How can a small protein cover a helical surface where greasy side chains lie beside charged ones? It must shield the hydrophobic groups from water while leaving each charge either solvated or paired. Here the surface belongs to a sensor histidine kinase from Actinomycetes, and the binder is a 64-residue miniprotein that meets it with two helices. All structures and outcomes below are computed predictions, not laboratory measurements.

Target sequence, possibly a single domain of the kinase: ELDHAAAEAGRLIDDLREVAWRIYPSVLDEQGLAAALRGLSAHTVVPLQLDIDLDHEPPPEVAAATYFVVAESVTNAAKHSGAEQVSITVRTTPGTITATVHDNGRGGADPGGAGLTGLRWRVAALDGTLDVHSPTGGPTVLTAELPCAS

Starting binder: NPSPAELAAMARQYRKDLRLIDRGIRFFENSLDDDAPDADEIRAYIRWLRWLKRQVERQLRRVQ

Computed backbone of the complex, before any changes:
């Protein structure tokens, strides 16, 4: 039945997301956050405009959360917003890393969706904040701030 | 520095992860419809899964 196939797809995506969470700290420790973010376009269909300004490499867990927030936001833009481009800014300031993802799509993101709920949990576990502004008609702007003391 | 028991547990988890990734790749490849509006997104997701598989394989080699 079609409902069973859709439910299986959802469970697989959720489980694979957990695999990604387990592996990303090691990947990012080996490559660094900036290189990983620059490589993201190979796995997306929407053109990405990246502005990355890191004074230092964040701790592996913070780098992984930052990468994951950006990657999930790009996937949402490609899949749901009709966006033609996604703009990503990732910057360090003293004690904080901030990631902003802006898409030029139609907006109206569901704040109660599974993807955003998962992102909020992961960001909150690192004492960070996640803000989403997505009015109907667009744009969508997602901002994550994470403590990043060395 | 992980203990031998911790390394063994990590390896077991990575092997489970690889089986799950392979299952995911097969599932999405079997559901792929070139004429569907989401075909490009599914292909990109499969590429991401193949990349993820390579990363887990690398980590498994490091703990064995």
């Amino acid at each position: 039945e079609l409902d069973h196939a859709a439910a299986e797809a959802g469970r697989l995506i959720d489980d694979l997301r957990e695999v990604a969470w387990r592996i990303y700290p090691s990947v990012l420790d080996e490559q660094g956050l900036a290189a990983a973010l620059r490589g993201l376009s190979a796995h997306t269909v929407v053109p990405l405009q990246l502005d990355i300004d890191l004074d230092h490499e964040p701790p592996p867990e913070v780098a992984a959360a930052t990468y994951f927030v950006v990657a999930e936001s790009v996937t949402n833009a490609a899949k749901h917003s009709g966006a033609e481009q996604v703009s990503i800014t990732v910057r360090t300031t003293p004690g904080t890393i901030t990631a902003t993802v802006h898409d030029n799509g139609r907006g109206g993101a569901d704040p109660g969706g599974a993807g955003l709920t998962g992102l909020r949990w992961r960001v909150a576990a690192l004492d960070g904040t996640l803000d989403v502004h997505s009015p109907t008609g667009g744009p969508t702007v997602l901002t994550a701030e994470l403590p990043c003391a060395s | 520095n992980p203990s031998p028991a911790e390394l063994a547990a990590m390896a077991r988890q990575y092997r489970k992860d690889l089986r799950l990734i392979d299952r995911g790749i097969r599932f999405f490849e079997n559901s792929l419809d070139d004429d569907a509006p989401d075909a490009d997104e599914i292909r990109a997701y499969i590429r991401w899964l193949r990349w993820l598989k390579r990363q887990v394989e690398r980590q498994l080699r490091r703990v064995q």

Each mutant is compared with the parent sequence, the best design so far, and only improvements are carried forward.

## Mutant 1: L52R

Binder Leu52, on helix 2, rests against the target's Val19 and Ala20. L52R is expected to reduce affinity sharply. No reliable binding arrangement emerges, probably because arginine brings a long, charged side chain into a nonpolar patch.

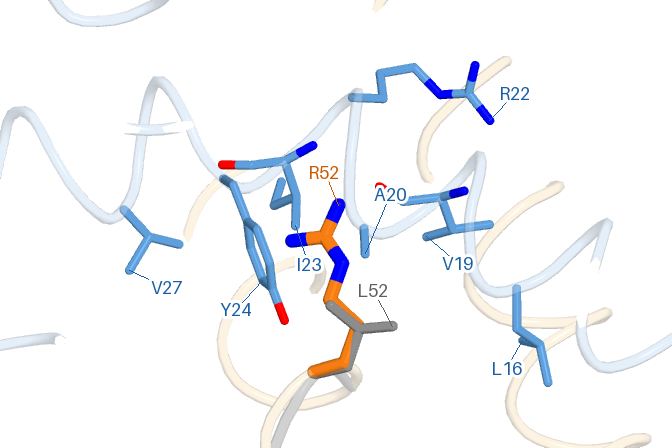
L52R overlaid on the parent's pose, with the old side chain gray, the new one orange, and target residues including Val19 and Ala20 blue. Throughout, dashed lines are the polar contacts of just the one model drawn; the text goes by what most predictions agree on, which may be fewer bonds.

## Mutant 2: W48I

Trp48, also on binder helix 2, touches target Ala20 and His43 and hydrogen-bonds to Tyr24. A large loss of affinity is predicted for W48I. Isoleucine reaches target Ala42 and His43 but gives up Ala20 and the hydrogen bond, while binder Phe27 loses target Glu8. A short, branched side chain seems a poor substitute for a ring bearing a polar group.

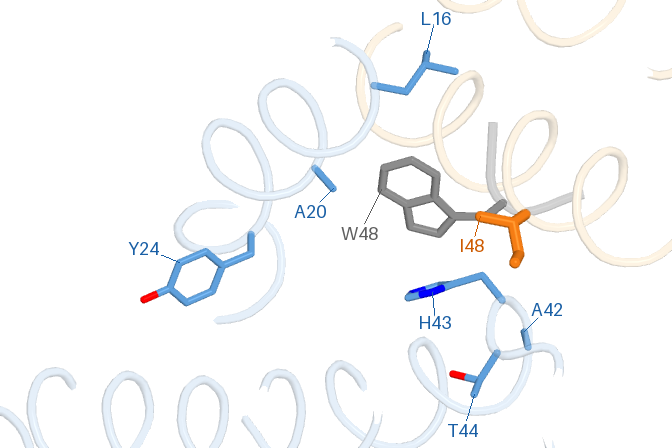
W48I with target Ala20, Tyr24, Ala42 and His43.

## Mutant 3: F28L

On helix 1, binder Phe28 contacts target Ile13. F28L is expected to leave affinity about the same. Leucine finds no lasting partner, and binder Phe27 loses target Glu8, suggesting that neither lost contact contributes much.

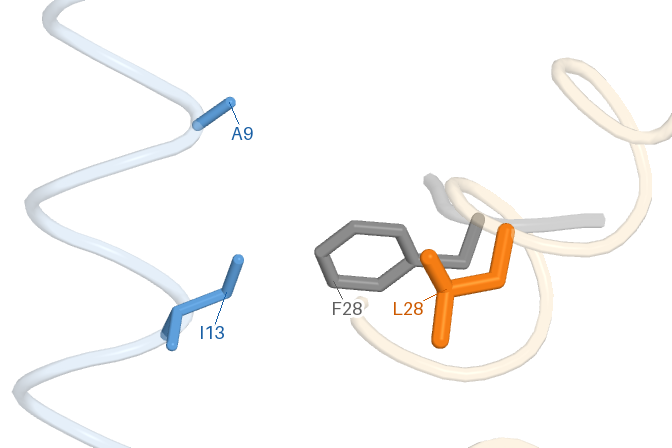
F28L beside target Ala9 and Ile13.

## Mutant 4: D17L

Binder Asp17, on helix 1, lies against target Val19 and forms a salt bridge with Arg22. With D17L, predicted affinity falls steeply, and the binder cannot be placed with confidence. Leucine might suit the valine, but the loss of charge pairing likely outweighs that.

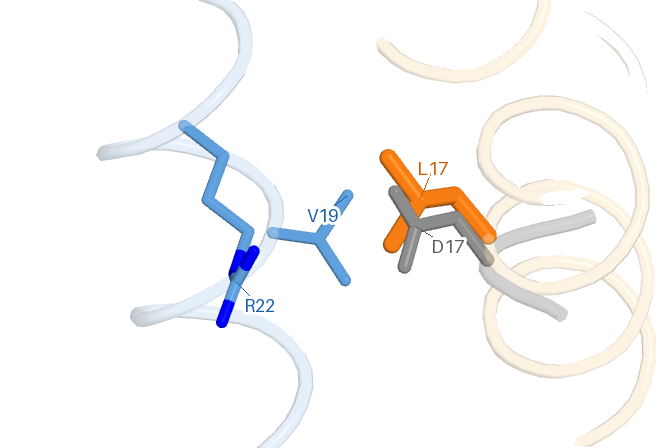
D17L with target Val19 and Arg22.

## Mutant 5: D17R

D17R reverses the charge facing target Val19 and Arg22. This mutation is expected to reduce affinity. Arginine touches both residues but sets its positive charge close to that of Arg22, a probable source of repulsion. Binder Gln13 also loses target Arg22, and binder Gln59 loses target Ile23.

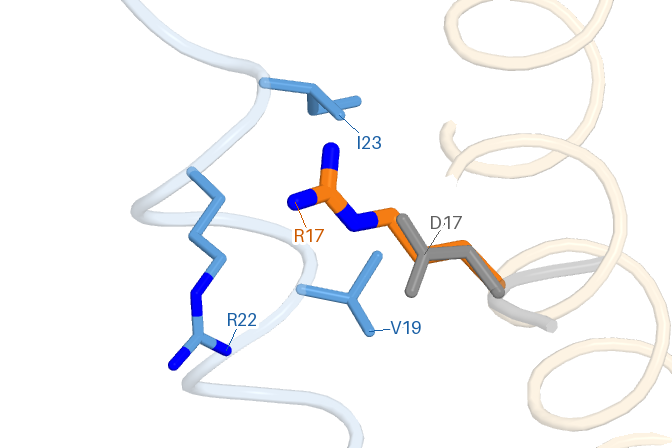
D17R near target Val19, Arg22 and Ile23.

## Mutant 6: I21K

Binder Ile21, a turn further along helix 1, leans on target Leu16. I21K is expected to reduce affinity greatly. No convincing complex forms in the prediction, plausibly because lysine's charge is costly to hold against a hydrophobic surface.

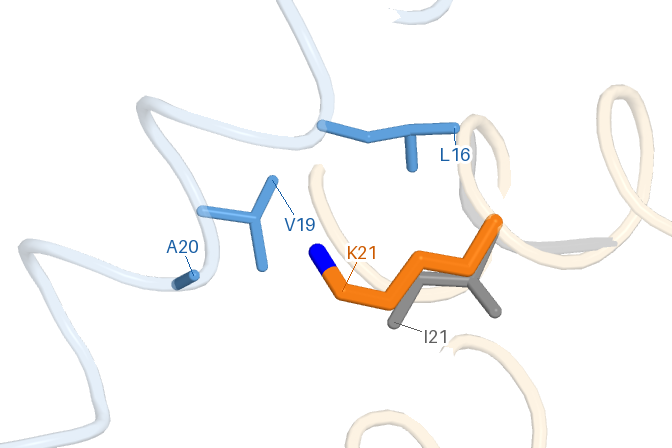
I21K overlaid on the parent's pose, with target Leu16, Val19 and Ala20.

## Mutant 7: Y45D

Tyr45, on binder helix 2, sits against target Ile13. Y45D is expected to enhance affinity, and this mutant becomes the parent sequence. Aspartate forms a salt bridge with target Lys79; binder Trp48 gains target Leu16, while binder Phe27 loses target Glu8. The new charge pair appears to be worth more than the ring's nonpolar contact.

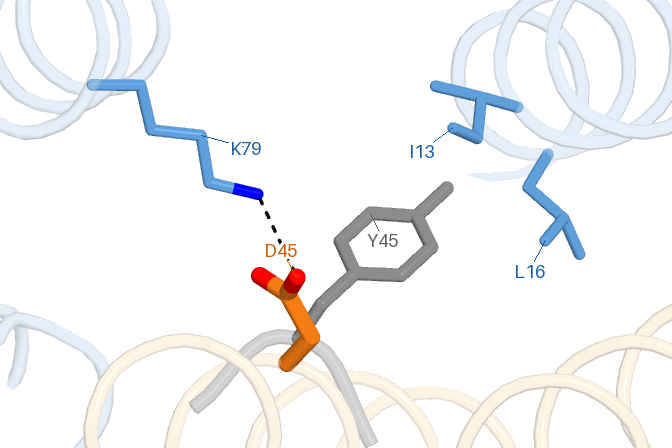
Y45D with target Ile13, Leu16 and Lys79.

## Mutant 8: F27M

Binder Phe27, on helix 1, covers target Ala9 and Leu12. Predicted affinity is essentially unchanged by F27M. Methionine keeps both contacts, so a flexible hydrophobic chain apparently serves as well as a ring.

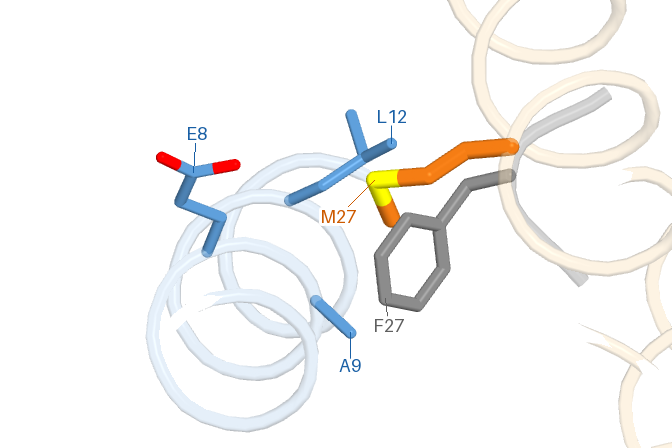
F27M beside target Glu8, Ala9 and Leu12.

## Mutant 9: Q59H

Late in helix 2, binder Gln59 touches target Ile23 and Ser26 and hydrogen-bonds to Glu30. Reduced affinity is expected from Q59H. Histidine retains Ile23 and Ser26 and adds target Val27, but loses the hydrogen bond. Glutamine's amide is probably better placed to reach the carboxylate.

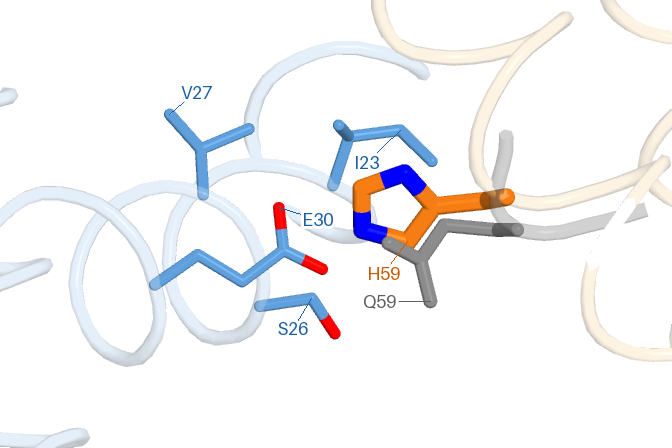
Q59H with target Ile23, Ser26, Val27 and Glu30.

## Mutant 10: D17M

D17M replaces the binder aspartate that meets target Val19 and pairs with Arg22. It is expected to reduce affinity. Methionine touches both but cannot form the salt bridge. Binder Gln13 and Ile21 lose target Arg22 and Leu16, respectively, and a salt bridge from binder Arg58 to target Glu30 disappears. Together, the substitutions at position 17 suggest that its negative charge matters.

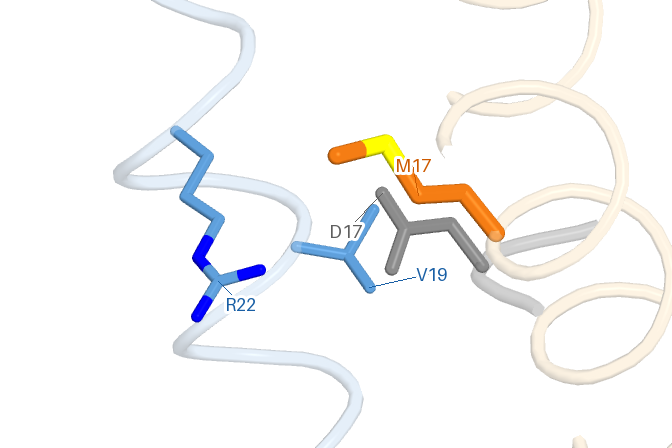
D17M facing target Val19 and Arg22.

## Mutant 11: R58Y

In the parent sequence, Arg58 on helix 2 forms a salt bridge with target Glu30. Predicted affinity drops with R58Y. Tyrosine still touches the glutamate, but the charge pair is gone, as is the hydrogen bond from binder Gln59. Mere contact seems not to replace these polar interactions.

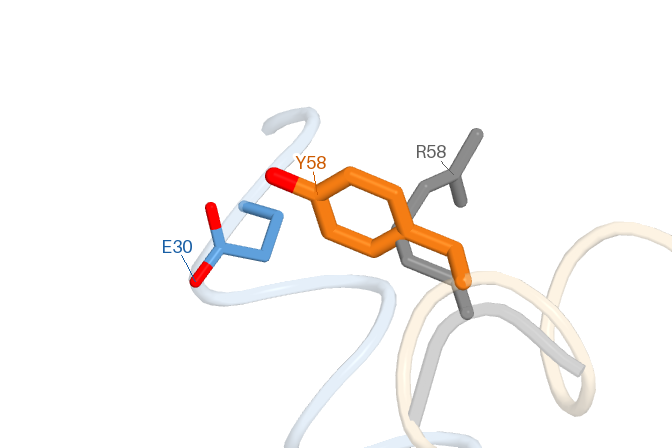
R58Y beside target Glu30.

## Mutant 12: R23I

Binder Arg23, on helix 1, lies along target Leu12. R23I is expected to make little difference to affinity. Isoleucine preserves the contact, which suggests that arginine contributes here through its hydrocarbon portion rather than its charge.

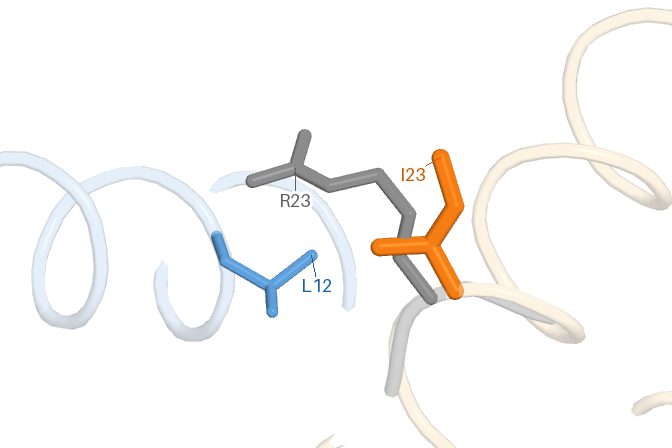
R23I with target Leu12.

## Mutant 13: V56K

Val56, on binder helix 2, nestles against target Ile23. A severe reduction in affinity is expected for V56K. The prediction yields no dependable placement of the binder, likely because lysine is too long and too polar for this hydrophobic spot.

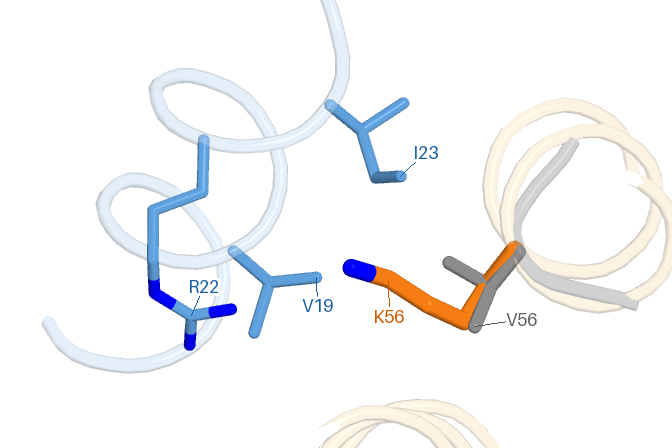
V56K overlaid on the parent's pose, with target Val19, Arg22 and Ile23.

## Mutant 14: W48Y

In the current parent sequence, Trp48 touches target Leu16, Ala20 and His43, without its earlier hydrogen bond. W48Y is expected to enhance affinity and joins Y45D in the new parent sequence. Tyrosine keeps His43 and hydrogen-bonds to target Tyr24, though it gives up Leu16 and Ala20, and binder Arg62 fits less closely against target Glu30. A well-placed hydroxyl may count for more than the larger ring.

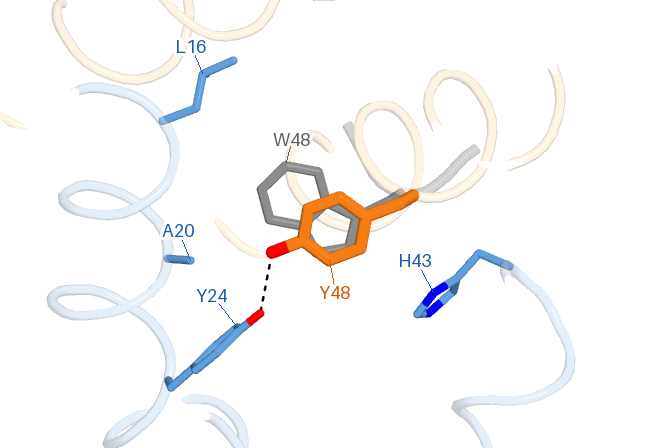
W48Y with target Leu16, Ala20, Tyr24 and His43.

## Mutant 15: Y48S

Y48S shortens the binder side chain that now meets target Tyr24 and His43. The expected result is reduced affinity. Serine still touches His43 but makes no hydrogen bond to Tyr24, presumably because its hydroxyl cannot reach that far without the ring.

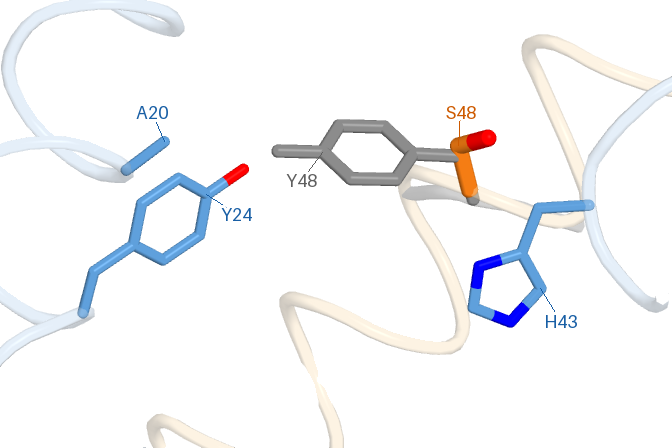
Y48S near target Ala20, Tyr24 and His43.

## Mutant 16: I21A

Binder Ile21 now only grazes target Leu16 and Val19. With I21A, affinity is expected to hold roughly steady, so the parent sequence stays. Alanine just brushes Leu16, and binder Leu52 gains target Val19. Bulk seems dispensable here, which suggests that I21K suffers from what lysine introduces rather than from the loss of isoleucine.

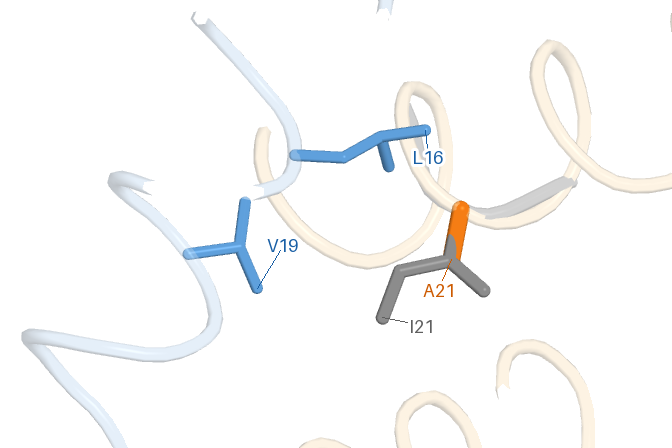
I21A beside target Leu16 and Val19.

## What this target wants

The best design carries Y45D+W48Y. It is expected to have higher affinity than the starting binder, and its interface is predicted with confidence.

Final binder: NPSPAELAAMARQYRKDLRLIDRGIRFFENSLDDDAPDADEIRADIRYLRWLKRQVERQLRRVQ

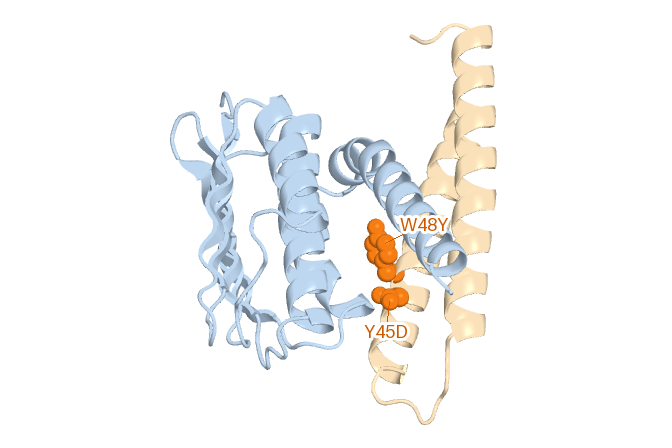
The final complex, with the target pale blue, the binder pale orange, and the side chains introduced by Y45D+W48Y as orange spheres.

The predictions favor a nonpolar center, with binder Leu52 and Val56 against target Ala20 and Ile23. Binder Tyr14, Leu20, Leu49 and Trp51 extend this surface, although no mutant tests them. At binder position 48, tyrosine does best of the residues tried, resting on target His43 and hydrogen-bonding to Tyr24.

Around that center, the predictions favor matched polar partners: binder Asp17 and Asp45 opposite target Arg22 and Lys79, and binder Arg58 and Gln59, alongside the untested Arg62, at target Glu30. Binder positions 21, 23, 27 and 28 tolerate the nonpolar replacements tried, without clear gain.

The predictions argue against positive charge at binder positions 21, 52 and 56, isoleucine or serine at 48, and mutations that remove the salt bridges at 17 and 58 or the hydrogen bond at 59.